Client: What is the starting design, and how does it sit?

The target, an acyl-CoA thioesterase from Eubacteriales: MGGYRTMNSKKAADSHTVMSEIVLLSSTNGSGRLFGGQIMSWMDIAGAICAKRHCGCEVVTVSVDHLSFIKPAMPNDVVVLTADLESVGNTSMKIRITAEIEPLGAGGTNERMLTSEAYFTYVAIGPDGRKHTVPRLEK

The starting binder, a 69-residue minibinder: SVEDRLEAFARAAVFLVFRDDPDDYEVVVVPLSEDEYFVEAVGPTSTFRAEVDPDAVGGDDAGRPYRRR

The two are predicted to dock like this:
């Protein structure tokens, strides 16, 4: 090694991911609520981006745990998805994902309202199609 | 029924998140209380688990394409 120890590690902040979506009428059911599958897909995308930022390779989702739904989202709501790396294994990344409704209106005193939260676990997949080791997580 | 909606929700998660065939998953829906249900889908490579108020999950009705499996 040269003047540095060669350490494959990254901070959680390096992979922090924020994704914003607008609820389209086509994404709602007859009651005017966002389909649960749509929000799950958005959460998975935000988490996959976070996981890819950490590991630098393809990922697959292997589990969803501690999923809660607190509020349904409505047409024209802005939903903000936030993904943060919580912990890593040898080839796996556990990512906390939140979805929040951002109330954008006149007057501007806008507190985001949590609508869903879950932990998604991703596994890094190398070019050979096999599990790939991931960088260690530092504080 | 509530159980049918929650099963459809779990199957949607398998299709959309795991990119896998929901028919290969064992789906279990268990009432825990009036407003809380345990929902689980366990398959060959992936696992989905949730404890949800069915009124908070939103509408995942029969018209969505990902239910065709």
């Amino acid at each position: 090694m040269g003047g540095y120890r060669t350490m494959n590690s990254k901070k959680a902040a390096d992979s922090h991911t924020v994704m914003s979506e607008i609820v389209l009428l086509s994404s709602t059911n007859g009651s005017g609520r966002l389909f649960g599958g749509q929000i799950m897909s958005w959460m998975d995308i935000a988490g996959a981006i976070c996981a890819k930022r950490h590991c630098g390779c393809e990922v697959v989702t292997v589990s969803v745990d501690h999923l809660s739904f607190i509020k349904p989202a409505m047409p024209n709501d802005v939903v903000v998805l936030t993904a943060d790396l919580e912990s890593v294994g040898n080839t796996s990344m556990k990512i906390r994902i939140t979805a929040e409704i951002e109330p954008l209106g006149a007057g501007g005193t806008n507190e985001r309202m949590l609508t869903s939260e879950a932990y998604f676990t991703y596994v890094a997949i190398g070019p050979d199609g096999r599990k790939h080791t991931v960088p260690r997580l530092e504080k | 029924s509530v159980e049918d909606r929650l099963e459809a929700f779990a199957r949607a998660a398998v299709f959309l998140v795991f990119r896998d065939d929901p028919d290969d998953y064992e789906v279990v829906v268990v009432p825990l209380s009036e407003d809380e249900y345990f929902v689980e889908a366990v398959g060959p490579t992936s696992t989905f688990r949730a404890e949800v108020d069915p009124d908070a999950v939103g509408g995942d009705d029969a018209g969505r394409p990902y239910r065709r499996r």

Consultant: Every structure and outcome here is a computed prediction, unconfirmed by experiment. The binder's first helix lays Phe9, Ala13 and Val17 against the target's Met40, with Phe18 resting along target residues Thr61 to Val64. The binder's third strand runs beside that stretch, hydrogen-bonding backbone to backbone, and the following loop reaches the target's Phe69 and Asn29. This is our first baseline, the best design so far, against which a variant is judged.

Client: What about swapping aspartate 61 to serine?

Consultant: This binder loop residue only grazes the target's Asn29, Gly30 and Phe35. The variant ranks about the same, so the baseline stays. Serine makes no lasting contact, and the aspartate probably contributes little here.

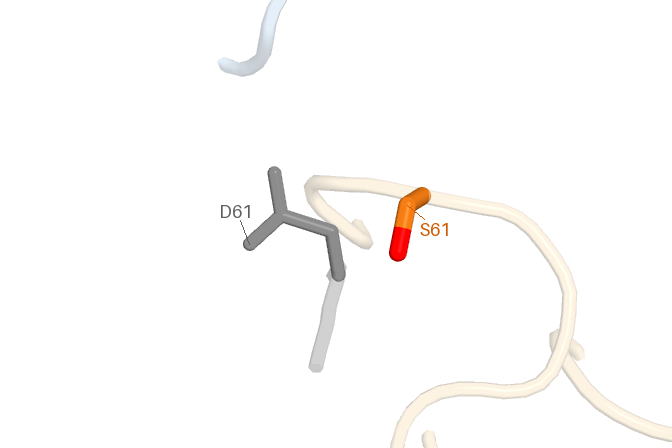
Aspartate 61 to serine, with the old side chain gray and the new one orange; target residues, blue in these close-ups, are too distant to appear. These views use one predicted model apiece and draw its polar contacts as dashes; the text follows the consensus of the predictions, so the two can differ.

Client: And alanine 50 to glutamate, with glutamate 51 to lysine?

Consultant: Both lie in the binder's third strand, where Ala50 rests against the target's Leu67 and Glu51 brushes Leu67 and Ser68. The pair ranks far worse, and the binder cannot be placed reliably. A charge beside a greasy leucine may be costly, but the two swaps cannot be separated.

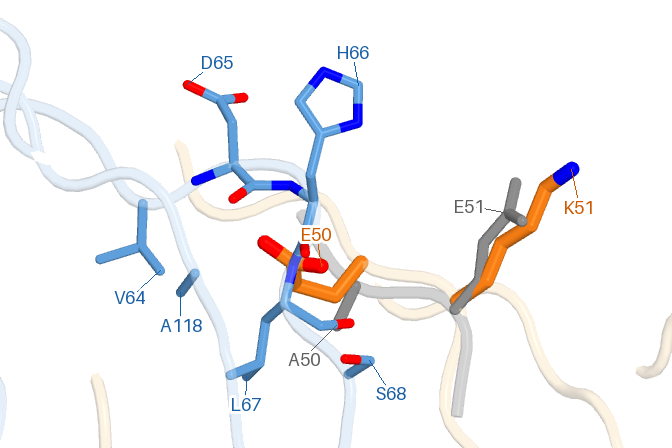
Alanine 50 to glutamate and glutamate 51 to lysine, overlaid on the earlier pose beside target residues Val64 to Ser68.

Client: Threonine 45 to valine?

Consultant: Thr45, in a binder loop, skims the target's Val62. The ranking is essentially unchanged, and threonine stays. Valine skims the same residue, so its polarity probably matters little at this fringe.

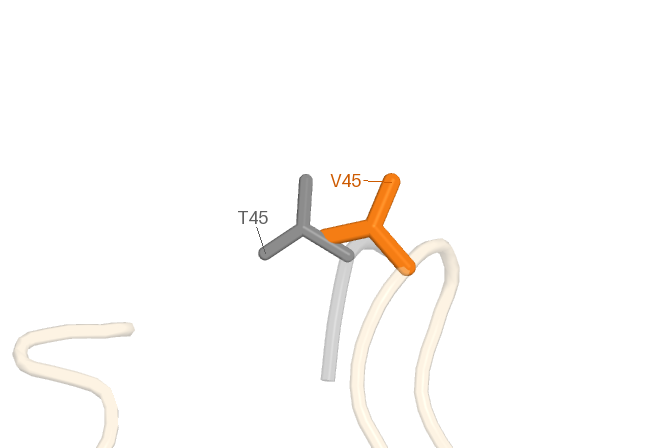
Threonine 45 to valine, with no target residue near enough to draw.

Client: What does alanine 50 to leucine do?

Consultant: It enlarges the small side chain facing the target's Leu67, and it ranks worse. Leucine keeps that contact and the binder's Val52 gains the target's Phe69, but the binder's Phe9, Val17 and Phe48 lose the target's Leu67, Phe120 and Met40 respectively. The extra bulk seems to disturb the surrounding packing.

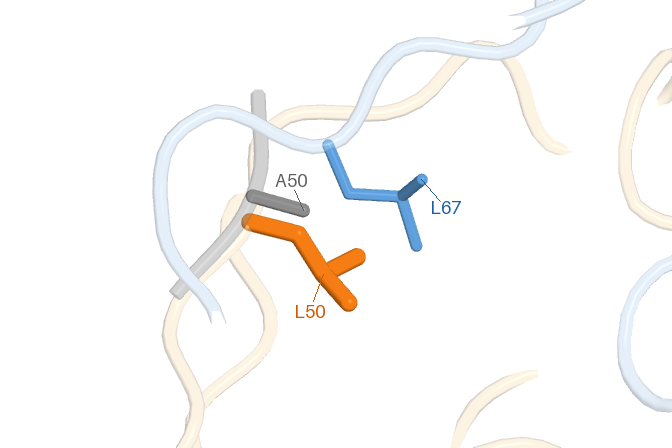
Alanine 50 to leucine, beside the target's Leu67.

Client: Glutamate 51 to aspartate?

Consultant: The glutamate lightly meets the target's Leu67 and Ser68. This variant ranks level with the baseline and is not kept. Aspartate makes a backbone hydrogen bond with Leu67, and a shorter side chain of the same charge appears acceptable.

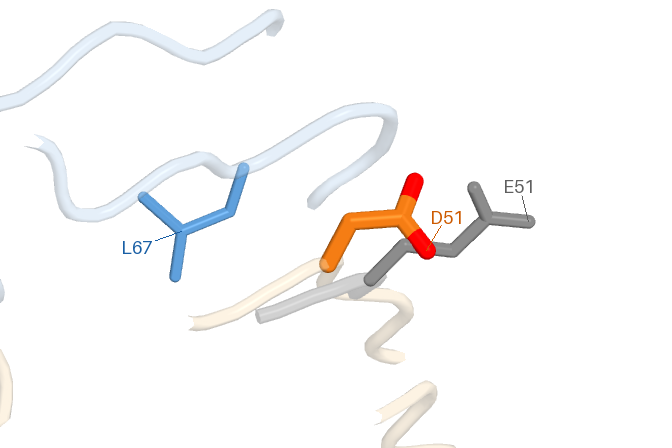
Glutamate 51 to aspartate, beside the target's Leu67.

Client: How about phenylalanine 18 to histidine, with threonine 47 to serine?

Consultant: The binder's Phe18 covers the target's Thr61 to Val64, while its Thr47 pairs through the backbone with Val62 and Val64. Together the swaps rank worse, with no trustworthy pose. A smaller, more polar ring may cover that strand poorly, though this variant alone cannot assign blame.

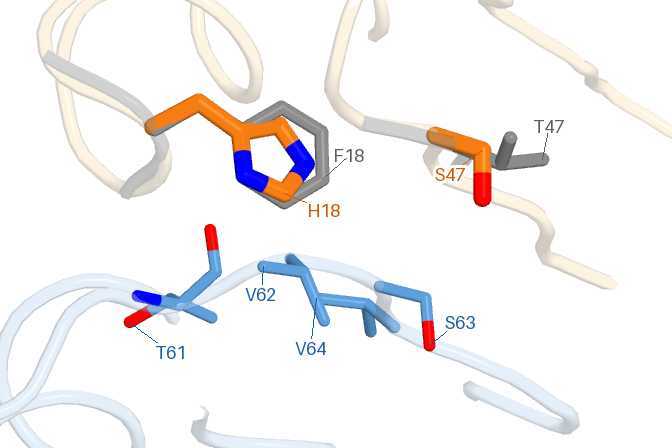
Phenylalanine 18 to histidine and threonine 47 to serine, along the target's Thr61, Val62, Ser63 and Val64.

Client: Glycine 59 to leucine?

Consultant: This binder loop glycine hydrogen-bonds through its backbone to the target's Asn29. Leucine ranks better and becomes the baseline. The bond persists, the binder's Gly58 and Pro65 now engage the target's Gly36, and its Val52 meets Phe69. Meanwhile the binder's Phe9 loses Gly36 and Leu67, and its Val17 loses Met40. Leucine adds no side-chain contact, so it may help by restricting a flexible loop to a useful shape.

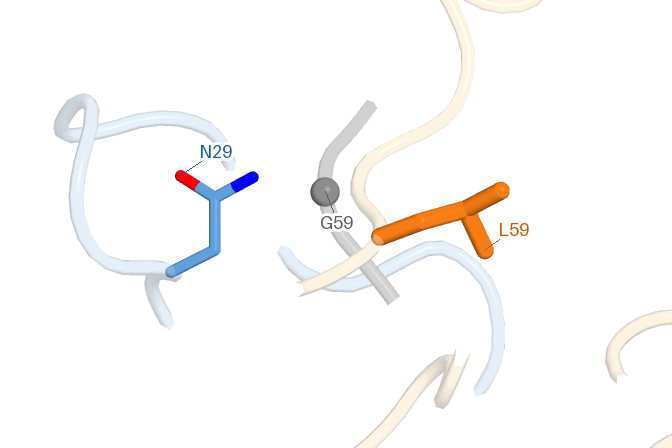
Glycine 59 to leucine, near the target's Asn29.

Client: Arginine 49 to tyrosine?

Consultant: In the baseline, the binder's Arg49 makes backbone hydrogen bonds with the target's Val64, His66 and Leu67, plus a salt bridge with Asp65. Tyrosine ranks far worse, leaving the binder's position uncertain. It could in principle make the same backbone bonds, so losing the positive charge opposite Asp65 is a likely cause.

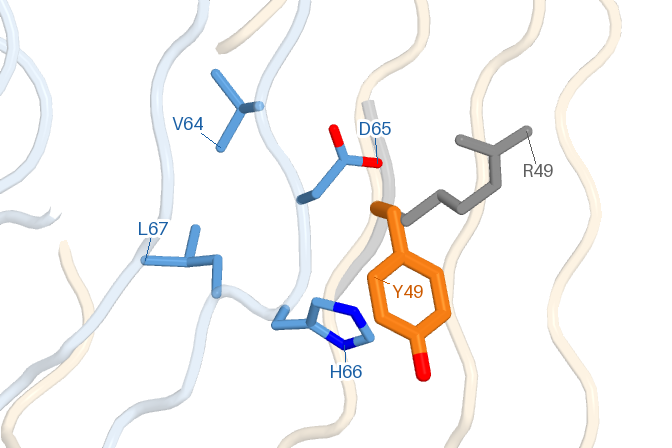
Arginine 49 to tyrosine, overlaid on the earlier pose beside the target's Val64, Asp65, His66 and Leu67.

Client: Phenylalanine 18 to proline, with glutamate 51 to glutamine?

Consultant: The binder's Phe18 lies along the target's Thr61 to Val64, and its Glu51 now pairs with Leu67's backbone. This ranks far worse, and no dependable pose emerges. Proline removes the ring and tends to disrupt helices, which makes it a suspect, but the lost charge at 51 could also matter.

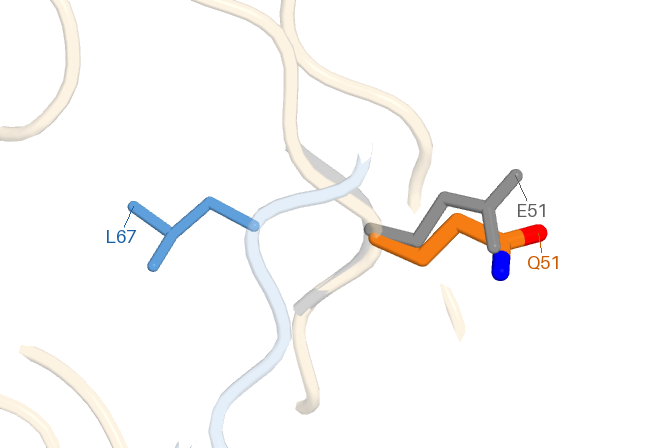
Glutamate 51 to glutamine, overlaid on the earlier pose beside the target's Leu67.

Client: What happens with arginine 67 to tyrosine?

Consultant: The binder's Arg67, in a loop near its end, hydrogen-bonds to the backbone of the target's Thr28 and leans on Phe35. The variant ranks worse. Tyrosine settles against the target's Phe69 and Pro72 instead. The binder's Arg19 loses a salt bridge with Asp44, its Val17 loses Thr61, and its Ala56 loses Phe69. The relocated ring apparently does not repay those losses.

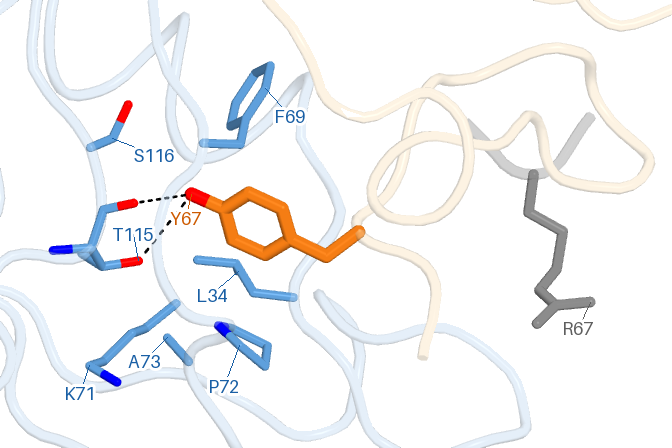
Arginine 67 to tyrosine, with the old binder overlaid on the new pose near the target's Phe69, Lys71 and Pro72.

Client: Phenylalanine 48 to tyrosine, with arginine 49 to serine?

Consultant: The binder's Phe48 nestles among the target's Met40, Val64 and Leu67, and its Arg49 pairs with the target strand and bridges to Asp65. The combination ranks far worse and cannot be placed with confidence. Losing the salt bridge may suffice, though a hydroxyl in that oily patch could also hurt.

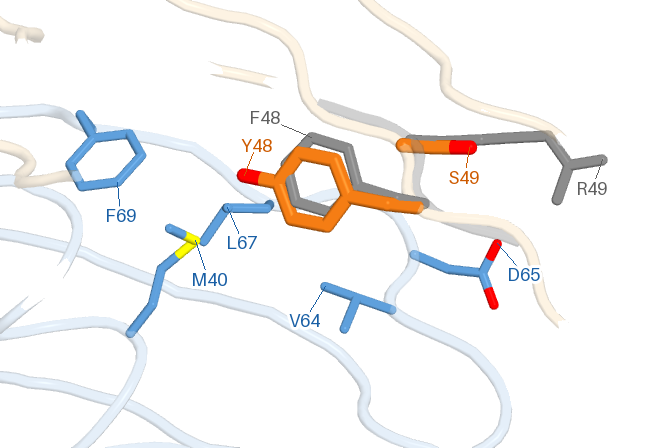
Phenylalanine 48 to tyrosine and arginine 49 to serine, overlaid on the earlier pose near the target's Met40, Val64, Asp65 and Leu67.

Client: Arginine 49 to phenylalanine, with arginine 67 to leucine?

Consultant: The first arginine holds the target's Asp65 and neighboring backbone, and the second touches Thr28 and Phe35. Replacing both ranks far worse, with no convincing pose. That fits a need for positive charge at binder position 49, although the second swap may contribute.

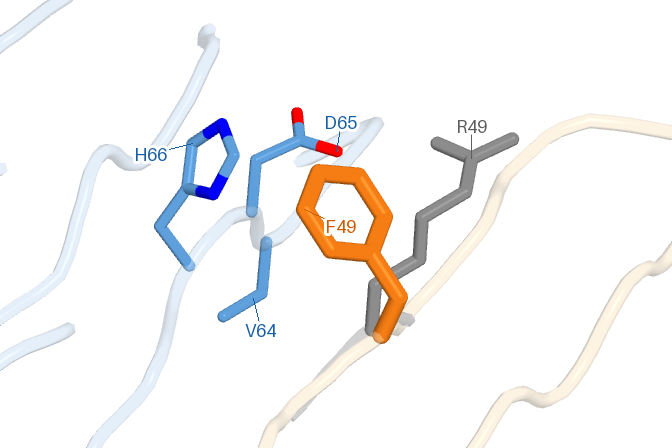
Arginine 49 to phenylalanine, overlaid on the earlier pose beside the target's Val64, Asp65 and His66.

Client: Phenylalanine 9 to alanine?

Consultant: This ring on the binder's helix sits against the target's Met40 and Phe69. Alanine ranks far worse. It has no stable contact, and the pose shifts. The binder's Val17 regains Met40, but its Arg49, Gly58 and Leu59 lose hydrogen bonds to the target's Leu67, Gly36 and Asn29 respectively. The large hydrophobic ring probably anchors the whole arrangement.

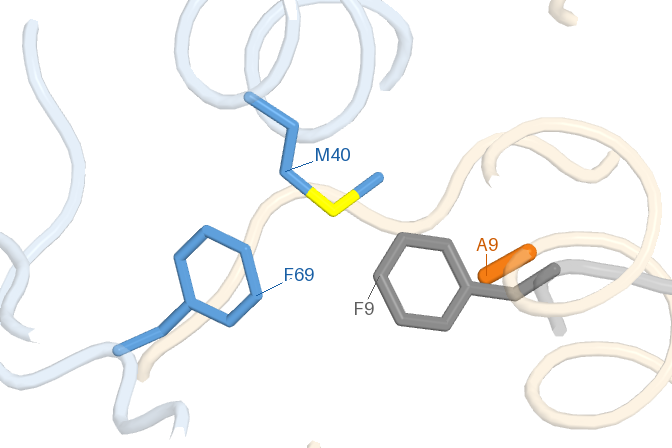
Phenylalanine 9 to alanine, beside the target's Met40 and Phe69.

Client: Threonine 47 to serine on its own?

Consultant: The binder's Thr47 pairs with the backbone of the target's Val62 and Val64. Serine ranks better, and this is the new baseline. Those bonds remain and the binder's Val17 recovers the target's Met40, while its Arg49 loses the bond to His66. Dropping a methyl group may ease the fit, though the contacts don't settle it. This also points to histidine as the trouble in the earlier pairing, albeit on a different baseline.

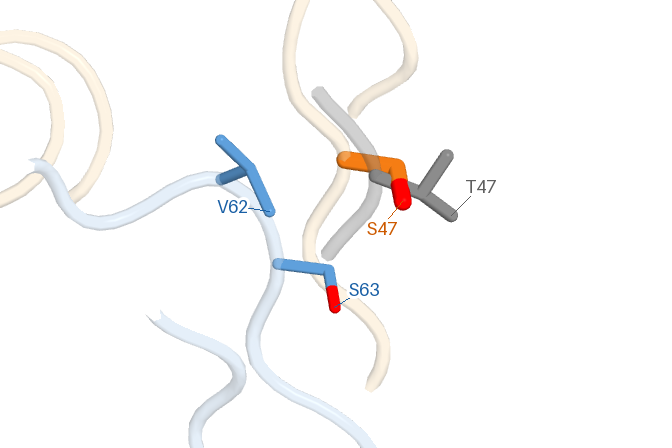
Threonine 47 to serine, beside the target's Val62 and Ser63.

Client: Phenylalanine 48 to leucine, with valine 52 to isoleucine?

Consultant: On the binder's strand, Phe48 touches the target's Met40, Val64 and Leu67, and Val52 touches Phe69. The pair ranks better and is carried forward as the baseline. Leu48 keeps only Val64, and Ile52 stays on Phe69. The binder's Phe9 regains Leu67, its Val17 regains Phe120, and its Arg49 bonds to His66 again. Redistributing hydrophobic bulk may let helix and strand seat together, but neither swap can be credited alone.

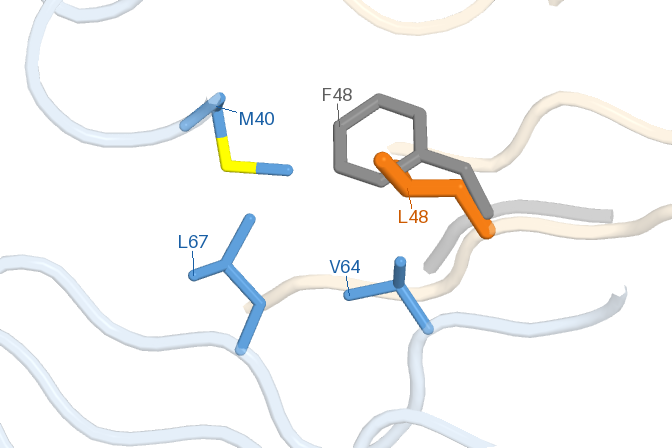
Phenylalanine 48 to leucine, near the target's Met40, Val64 and Leu67.

Client: Glutamate 51 to valine?

Consultant: The binder's Glu51 has a backbone hydrogen bond with the target's Leu67. With valine, the design ranks far worse. The bond survives, so the contacts don't explain the drop. Since aspartate is tolerated, an acidic or at least polar side chain may matter here.

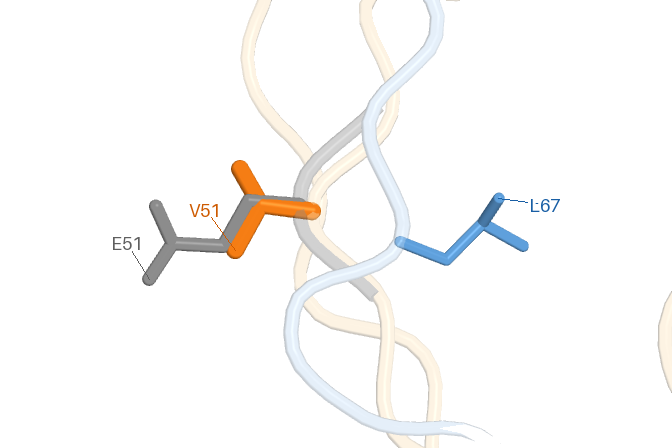
Glutamate 51 to valine, beside the target's Leu67.

Client: Which design comes out best overall?

Consultant: The one combining glycine 59 to leucine, threonine 47 to serine, phenylalanine 48 to leucine and valine 52 to isoleucine. It ranks far better than the start, and its interface is predicted with confidence.

The final sequence: SVEDRLEAFARAAVFLVFRDDPDDYEVVVVPLSEDEYFVEAVGPTSSLRAEIDPDAVGLDDAGRPYRRR

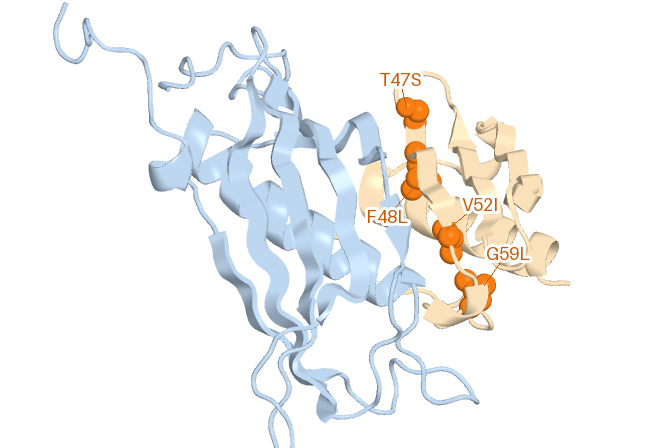
The final complex, with the target pale blue, the binder pale orange and the side chains that differ from the start as orange spheres.

Client: So what does this target want from a binder?

Consultant: The predictions favor hydrophobic cover over the target's Met40, Val64, Leu67 and Phe69, beside a strand paired with the backbone from Val62 to Leu67. On the binder's helix, that means a large ring at 9 and probably at 18, though 18 is only changed alongside other swaps. On its strand, they favor serine at 47, arginine at 49 facing the target's Asp65, a small residue at 50, an acidic one at 51, and leucine 48 together with isoleucine 52. In the loops, leucine is preferred to glycine at 59 and arginine to tyrosine at 67, while the swaps at 45 and 61 make little difference. The predictions argue against shrinking Phe9, removing Arg49's charge, crowding position 50 or putting valine at 51.